Researcher: The target is a putative PX domain-containing protein from Hamiltosporidium: MTNSDIFEISIQKHIYLPEKNCTVYEIVCITNSDHFEKCHSRVLRRYSEFRALHYKMKKDIPALPQFPSKCLNRLNYNVVQERHYMLNAYIKYLGELFFEKKNFNEKWAKCFVEFITNSEYKIK

The starting nanobody, numbered sequentially along its chain, is: EVKLVESGGGLVQPGGSLRLSCAASGSIFNFLTMGWYRQTPGKQRDLVADIDFNGITKYGDSVKGRFTISRDNTKNTVYLQMNSLKPEDTAVYYCYGRLTRREQYWGQGTQVTVSS

The two are predicted to dock like this:
Amino acid sequence: MTNSDIFEISIQKHIYLPEKNCTVYEIVCITNSDHFEKCHSRVLRRYSEFRALHYKMKKDIPALPQFPSKCLNRLNYNVVQERHYMLNAYIKYLGELFFEKKNFNEKWAKCFVEFITNSEYKIK
Amino acid sequence: EVKLVESGGGLVQPGGSLRLSCAASGSIFNFLTMGWYRQTPGKQRDLVADIDFNGITKYGDSVKGRFTISRDNTKNTVYLQMNSLKPEDTAVYYCYGRLTRREQYWGQGTQVTVSS
Repeated sequence: MTNSDIFEISIQKHIYLPEKNCTVYEIVCITNSDHFEKCHSRVLRRYSEFRALHYKMKKDIPALPQFPSKCLNRLNYNVVQERHYMLNAYIKYLGELFFEKKNFNEKWAKCFVEFITNSEYKIK
Repeated sequence: EVKLVESGGGLVQPGGSLRLSCAASGSIFNFLTMGWYRQTPGKQRDLVADIDFNGITKYGDSVKGRFTISRDNTKNTVYLQMNSLKPEDTAVYYCYGRLTRREQYWGQGTQVTVSS
């Protein structure tokens, strides 16, 4: 059943932060769903934050795709491009699960919402 | 970007078997629901079977019990084993991958013809 909810999420770009010597990935979410406080959200997340999210999610979601290992060459252009592509797919997949499972009060669902909408949210 | 390449189609007699393969390129195979649709001329594409990355399968009513879908995540490949083939199974079979309801990838199609 198609409802009238709009939910669009993607990683729009990646940005090198010299002061932290890392790459962050810009998550943009556009939605009219009542489960979200804002219709438009933009947060920056580094790869290690996505990895932390993944391991927290594993406890509540029966199966998740394998998450790639850490990489010493994390600033390498090809690694950053590959991560952009994979993280975009990962966050879109979680969005699909969020609405398909409809268990919006579960810890993983609340964690997902905070991760993609609240720049102050930290995973341990 | 995902590219899907089917193989294994052909001509087979009623009661025969064929195995279709679909190789996926790209790094996101493990996020996809993979599957097969088929289309006869002048008709809409009908679901044949799909399988999510957890291995949960779904089959069209007309193929249940005769067709088996499987996936090999190490080879980025999905398979359709088609047994007890009937003339009404004649169609172009399209490999299909879905990330979200709006992000779908399709192969070029492979012809399966079941005829005496």

Modeller: All structures and binding outcomes here are computed, not measured.

Researcher: What's the binding verdict on I28L, in CDR1?

Modeller: Unfavorable: weaker predicted binding. The binder's Ile28 rests against Tyr85 and Ala89 on a target helix, but the leucine mutant has no reliable placement. The two are equally greasy, so shape may matter.

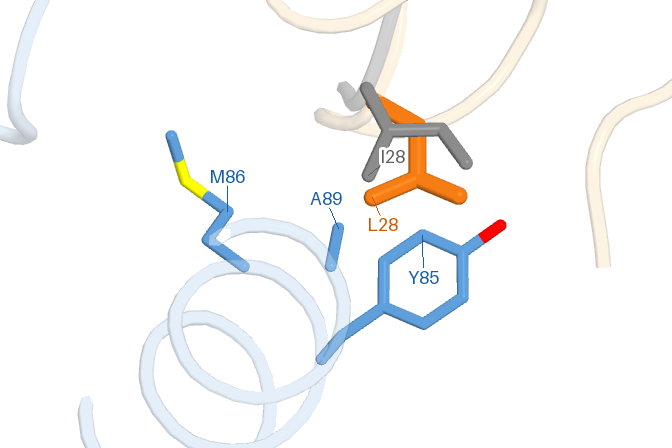
I28L by target Tyr85, Met86 and Ala89, with old side chains gray, new ones orange and target residues blue throughout the close-ups. Only one of the repeated predictions is pictured each time, with dashes for its possible hydrogen bonds; some don't hold up in repeat predictions, and the text doesn't count them.

Researcher: Would I28M be considered an affinity-maturing change?

Modeller: No, it erodes predicted affinity, and the pose is again uncertain. Flexible methionine may fit the target's Tyr85 and Ala89 less snugly than isoleucine, which branches next to the backbone. The starting design remains the reference.

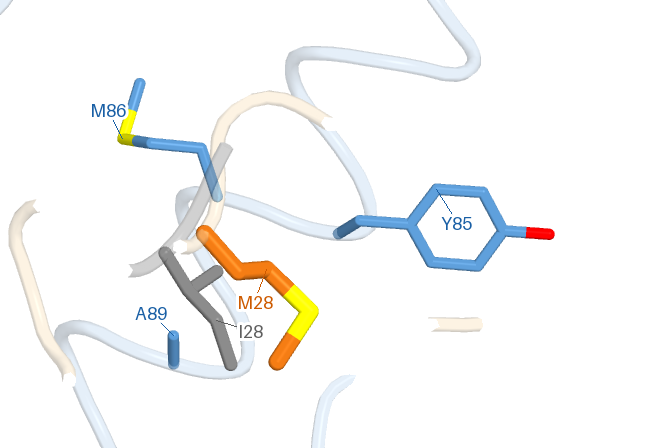
I28M near target Tyr85, Met86 and Ala89.

Researcher: Relative to the reference, would N54G in CDR2 raise or lower binding?

Modeller: Raise it, most likely. Both residues only graze the target's Ala63, but the target's Tyr93 trades contact with the binder's Phe53 for Phe31. Shedding a polar amide beside a nonpolar patch may help the loops settle. N54G joins the reference.

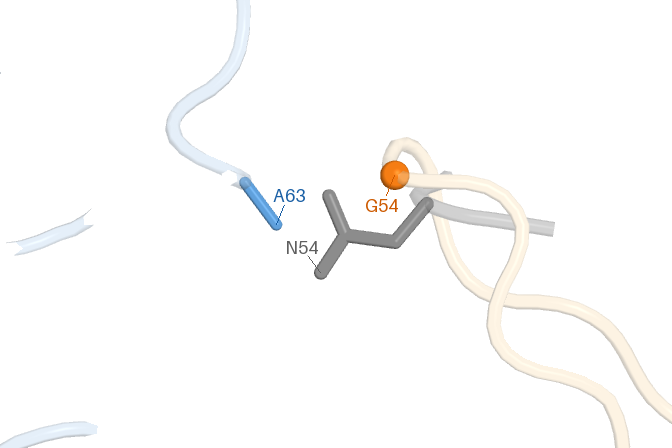
N54G beside target Ala63.

Researcher: Does F53P, next door, reduce affinity?

Modeller: No, predicted affinity increases. Phe53 lies against the target's Leu64 and Pro65, whereas proline meets its Tyr93. Proline often sits well on aromatic rings and may also stiffen CDR2. F53P is carried forward.

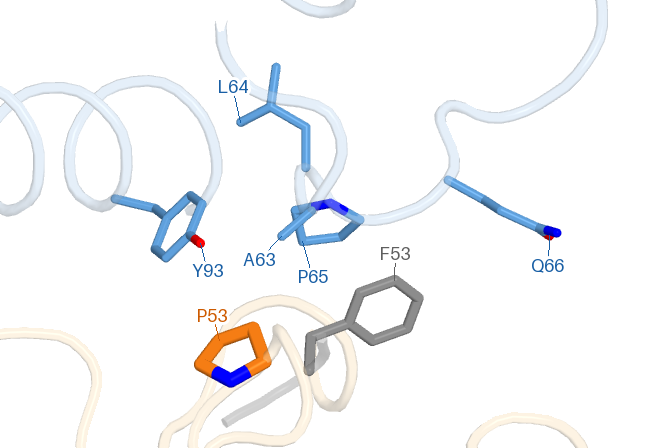
F53P among target Leu64, Pro65 and Tyr93.

Researcher: What's the verdict on E103D, in CDR3?

Modeller: Indifferent: no real predicted change. Glu103 both leans on the target's Lys92 and forms a salt bridge with it. The shorter aspartate keeps only the bridge, so the extra packing seems dispensable. The reference stands.

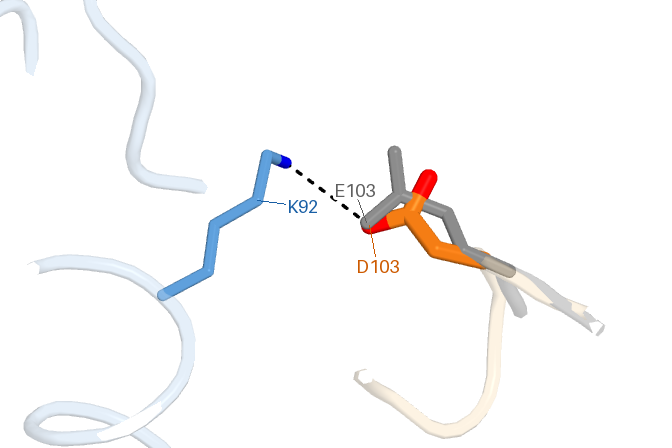
E103D beside target Lys92.

Researcher: Would S27G, in CDR1, mature affinity?

Modeller: No, predicted affinity stays flat. Ser27 hydrogen-bonds to the target's Glu82, while glycine merely brushes its Met86. That bond may be worth little, as is common where water competes. Serine stays.

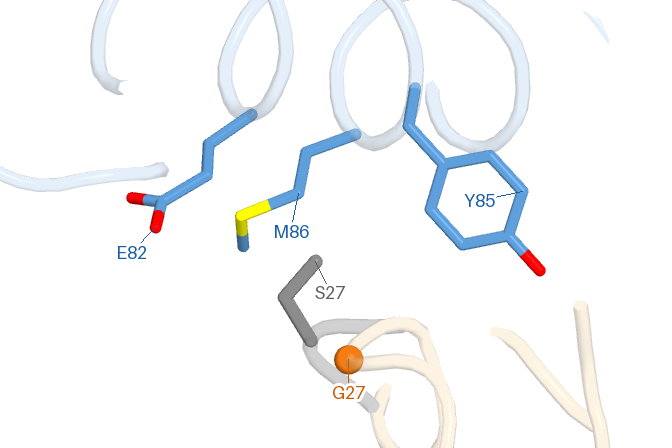
S27G near target Glu82, Tyr85 and Met86.

Researcher: Would F31L in CDR1, with R101P in CDR3, raise or lower binding?

Modeller: Raise it, most likely. Leu31 keeps phenylalanine's hydrophobic contacts with the target's Pro65, Ala89, Tyr90 and Tyr93, giving up Met86. Arg101 only skims the target's N-terminal region and Glu96, and proline still skims Glu96. Elsewhere, the binder's Asn30 gains a hydrogen bond to the backbone of target Gln66, and its Thr100 leaves target Lys92.

A better fit at 31 or a stiffer CDR3 could be responsible, but their shares can't be separated. Both enter the reference.

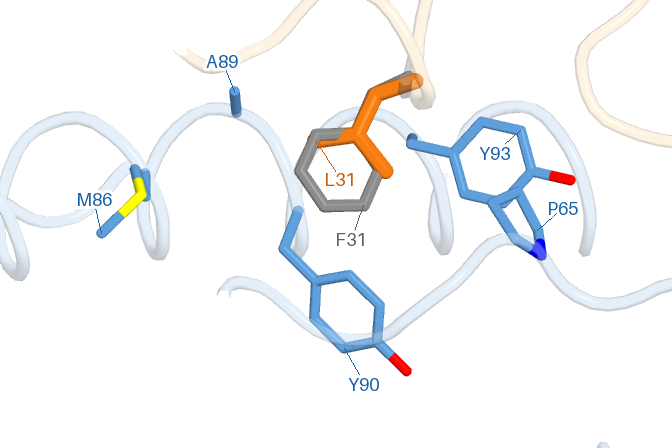
F31L among target Pro65, Met86, Ala89, Tyr90 and Tyr93.

Researcher: On this new reference, does S27G reduce affinity?

Modeller: No, predicted affinity holds steady. Glycine loses the bond to the target's Glu82 and most of the contact with its Met86. The backbone of the binder's Gly26 now hydrogen-bonds to target Tyr85, perhaps compensating. Serine is retained.

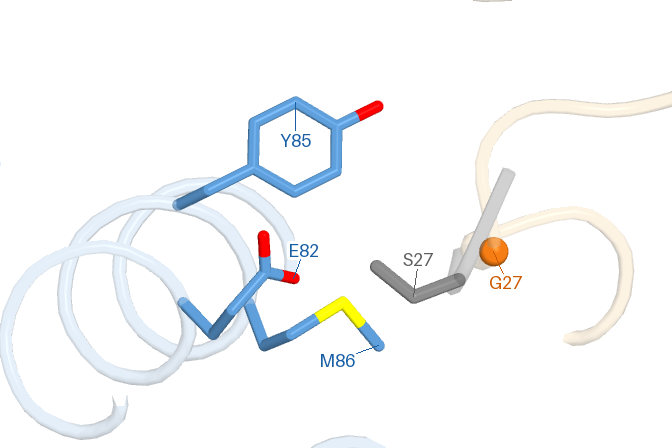
S27G beside target Glu82, Tyr85 and Met86.

Researcher: What's the verdict on N30K with P101Y?

Modeller: Unfavorable: much weaker predicted binding. Yet Lys30 keeps the hydrogen bond to the target's Gln66 backbone, and Tyr101 grazes its Glu96 just as proline does. The contacts don't explain the drop, and either mutation could be responsible.

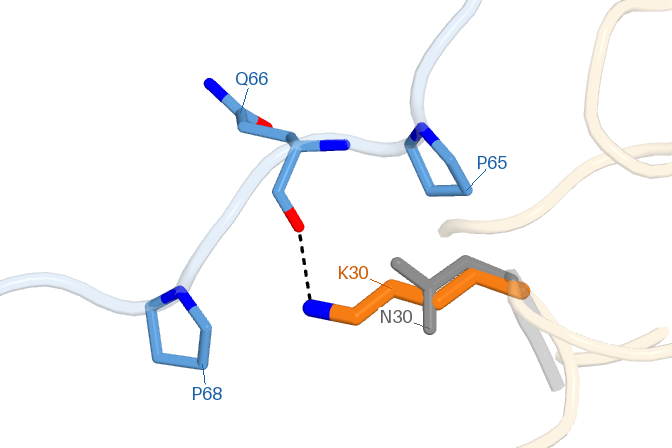
N30K near target Pro65, Gln66 and Pro68.

Researcher: Would S27I count as affinity-maturing?

Modeller: No, it sharply erodes predicted affinity. Serine's contacts with the target's Glu82 and Met86 give way to an unreliable pose. Branching so near the backbone may crowd this spot or distort CDR1, though that is only inference.

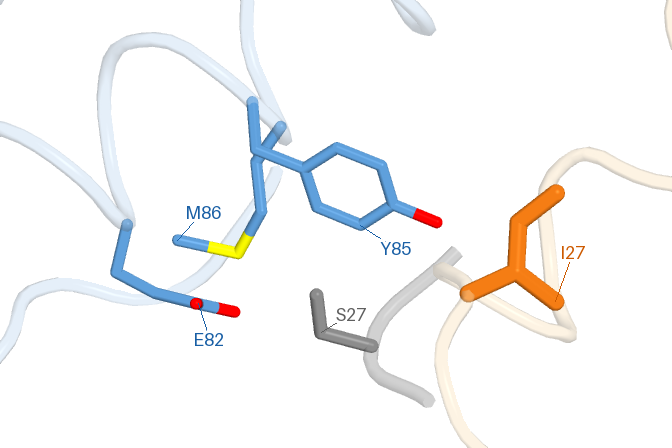
S27I laid onto the reference's pose, near target Glu82, Tyr85 and Met86.

Researcher: Would S27L with L31Y raise or lower binding?

Modeller: Neither; it would likely leave binding unchanged. Leu27 exchanges the hydrogen bond for packing against the target's Glu82, Tyr85 and Met86, so size alone isn't forbidden there. Tyr31 gives up target Ala89, reaches Pro68 and hydrogen-bonds to the Gln66 backbone. The binder's Asn30 loses its own bond to that backbone, while its Thr100 regains target Lys92. Gains and losses may cancel, and the reference stands.

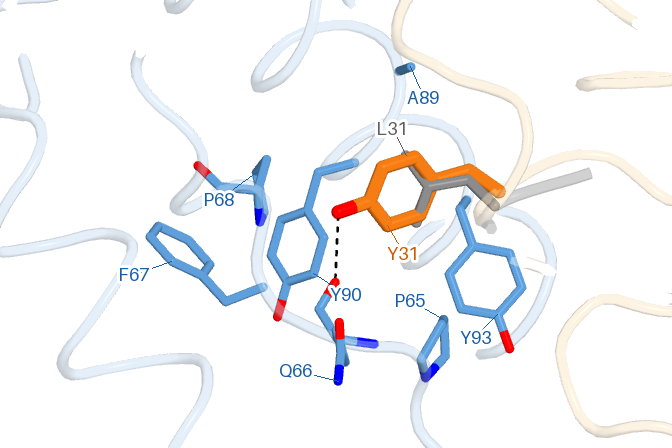
L31Y among target Pro65, Gln66, Pro68, Tyr90 and Tyr93.

Researcher: Does N30H reduce affinity?

Modeller: No, predicted affinity is steady. Histidine makes the same hydrogen bond to the target's Gln66 backbone, so it appears to be an adequate polar substitute. Asn30 stays.

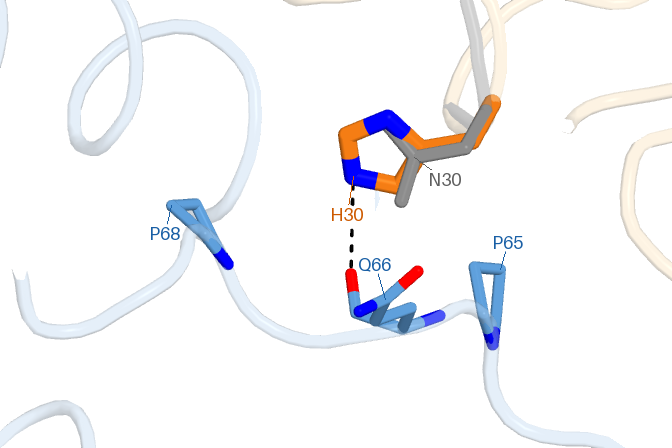
N30H near target Pro65, Gln66 and Pro68.

Researcher: What's the verdict on G54Y with T100S?

Modeller: Unfavorable: far weaker predicted binding. In the reference, Gly54 brushes the target's Ala63 and Thr100 rests against its Glu96, but this mutant can't be placed with confidence. Tyrosine might be too bulky, or threonine's methyl group might be missed; the pair leaves that open.

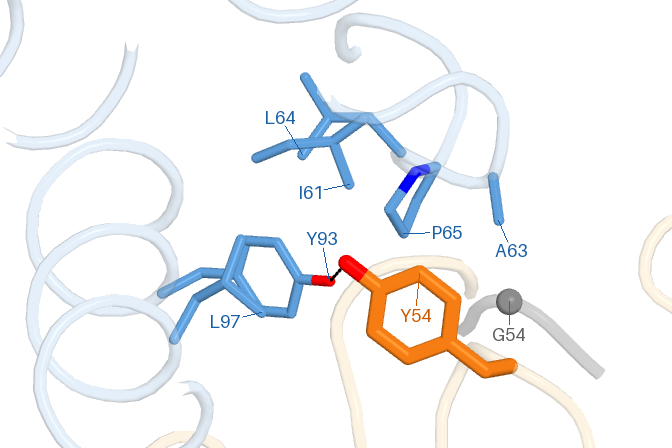
G54Y near target Ile61, Ala63, Tyr93 and Leu97.

Researcher: Would S27Y with I28W mature affinity?

Modeller: No, it greatly erodes predicted affinity, leaving no trustworthy pose. Adjacent large rings may be too much for the target helix, where serine and isoleucine meet Glu82, Tyr85, Met86 and Ala89. Neither mutation can be blamed alone.

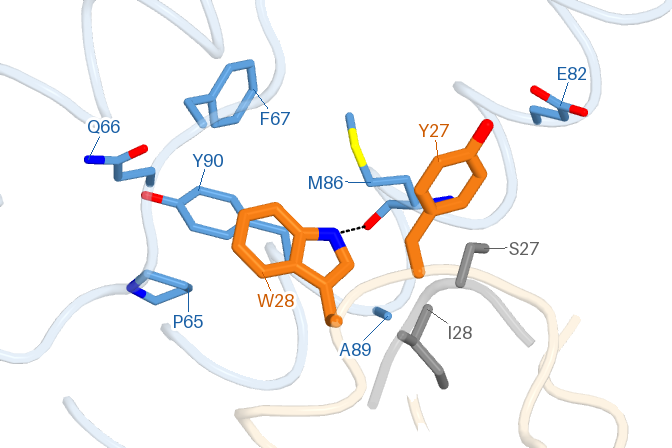
S27Y and I28W near target Glu82, Met86, Ala89 and Tyr90.

Researcher: Would L31M raise or lower binding?

Modeller: Lower it, most likely. Methionine keeps the target's Ala89 and Tyr90 but loses Pro65 and Tyr93. Leucine's forked tip seems to span the target's loop and helix better than an unbranched chain does.

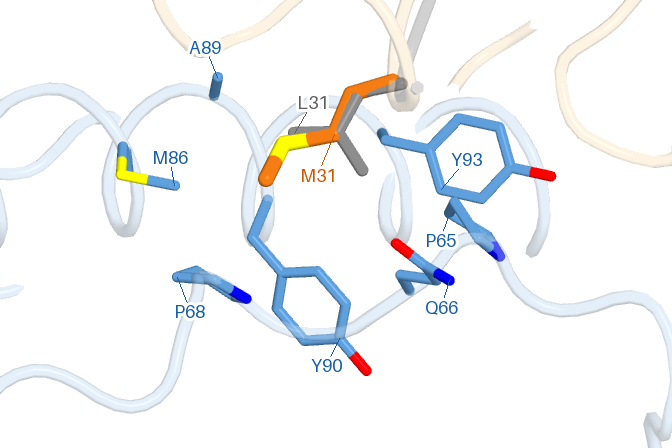
L31M among target Pro65, Ala89, Tyr90 and Tyr93.

Researcher: Does G54N, restoring the original residue, reduce affinity?

Modeller: Yes, predicted affinity decreases. Glycine just grazes the target's Ala63, and asparagine adds only a faint touch on its Tyr93. This echoes the earlier comparison: an amide with no hydrogen-bond partner on the target seems a poor match here.

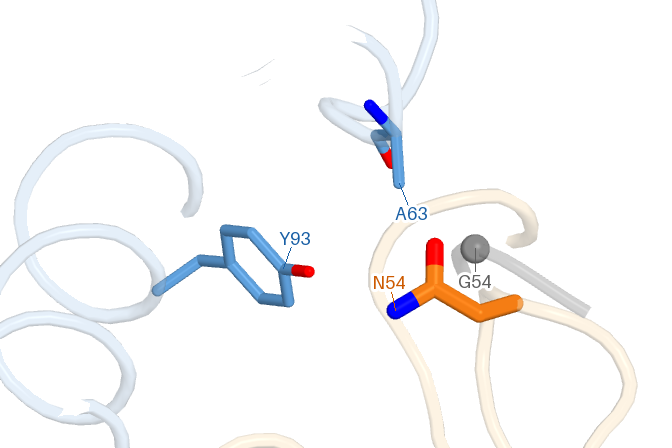
G54N beside target Ala63 and Tyr93.

Researcher: What's the verdict on S27G with I28H?

Modeller: Unfavorable: much weaker predicted binding. Gly27 loses the target's Glu82 and Met86 and only skims Tyr85. His28 keeps isoleucine's partners, target Tyr85 and Ala89, and even adds a hydrogen bond to Tyr85. Since S27G alone is neutral on this reference, histidine is the likelier cause, perhaps because a polar ring is a poor substitute for snug hydrocarbon.

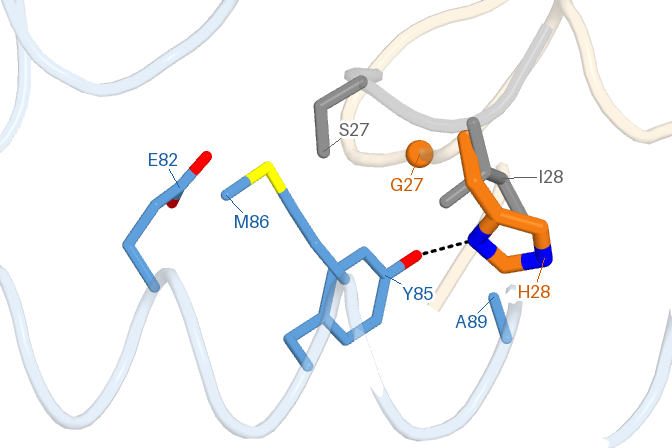
S27G and I28H by target Glu82, Tyr85, Met86 and Ala89.

Researcher: Would I28M with L31F be affinity-maturing?

Modeller: No, it steeply erodes predicted affinity. Met28 keeps the target's Ala89 but loses Tyr85. Phe31 adds target Phe67 and Met86 to leucine's contacts, and the binder's Thr100 regains target Lys92, without rescuing the mutant. I28M's earlier result makes it a suspect, though phenylalanine may contribute.

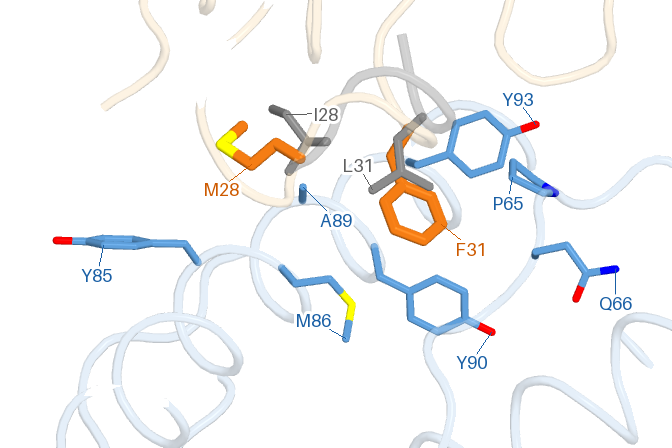
I28M and L31F among target Pro65, Tyr85, Met86, Ala89, Tyr90 and Tyr93.

Researcher: Would G54L with E103D raise or lower binding?

Modeller: Raise it, most likely. Leu54 settles against the target's Ala63, which glycine hardly reaches. Asp103 loses the salt bridge to target Lys92 and only brushes it, while the binder's Thr100 comes to rest against that lysine. E103D alone is neutral on an earlier reference, which points to leucine's nonpolar contact, but G54L isn't tested alone. Both are carried forward.

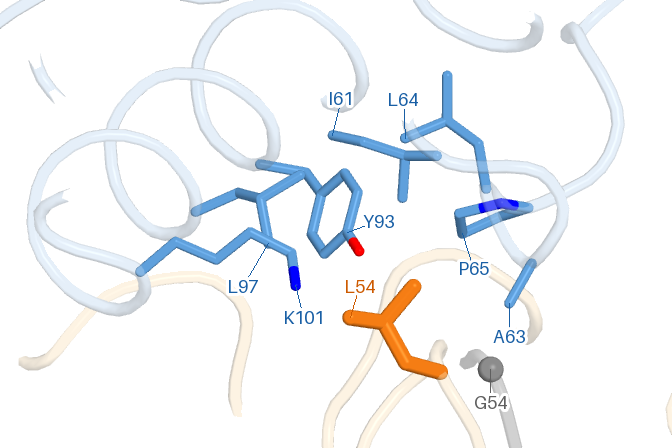
G54L near target Ile61, Ala63, Tyr93 and Leu97.

Researcher: Which design is best overall?

Modeller: That last mutant, which differs from the start by F31L, F53P, N54L, R101P and E103D. It is predicted to bind far better, with a confidently modelled interface: EVKLVESGGGLVQPGGSLRLSCAASGSIFNLLTMGWYRQTPGKQRDLVADIDPLGITKYGDSVKGRFTISRDNTKNTVYLQMNSLKPEDTAVYYCYGRLTPRDQYWGQGTQVTVSS

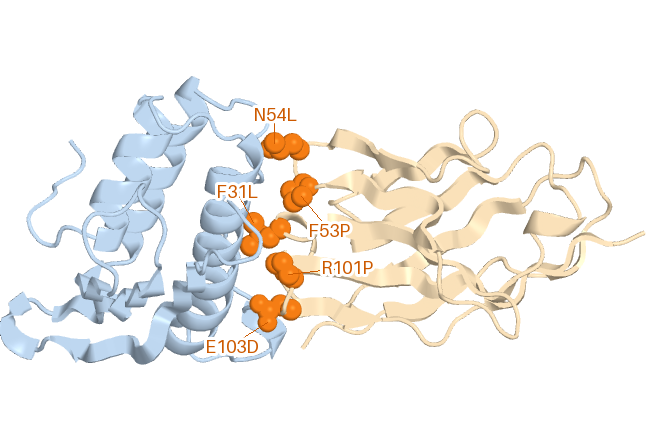
The final complex, with the target pale blue, the binder pale orange and side chains that differ from the start as orange spheres.

Researcher: What does this target want from a binder?

Modeller: The predictions favor compact, mostly nonpolar side chains across its helical face and neighboring loop. In CDR1, they favor Ile28 against target Tyr85 and Ala89, and Leu31 between target Pro65, Ala89, Tyr90 and Tyr93. Position 30 suits asparagine or histidine bonding to the target's Gln66 backbone, and 27 accepts serine or glycine.

In CDR2, they favor Pro53 against target Pro65 and Tyr93, and probably Leu54 against target Ala63. In CDR3, Leu99 covers target Ala89, Lys92 and Tyr93, Thr100 meets target Lys92 and Glu96, and Arg102 forms a salt bridge with target Glu8. The bridge from 103 to target Lys92 looks optional. The binder's Asp52 sits near the like-charged target Glu100, an untested possible liability.

The predictions argue against replacing Ile28, and against isoleucine at 27, methionine at 31 and asparagine at 54. Mutants with new aromatic rings at 28, 54 or 101 also fare badly, though each carries a second mutation. Extra contacts or hydrogen bonds alone don't ensure better predicted binding.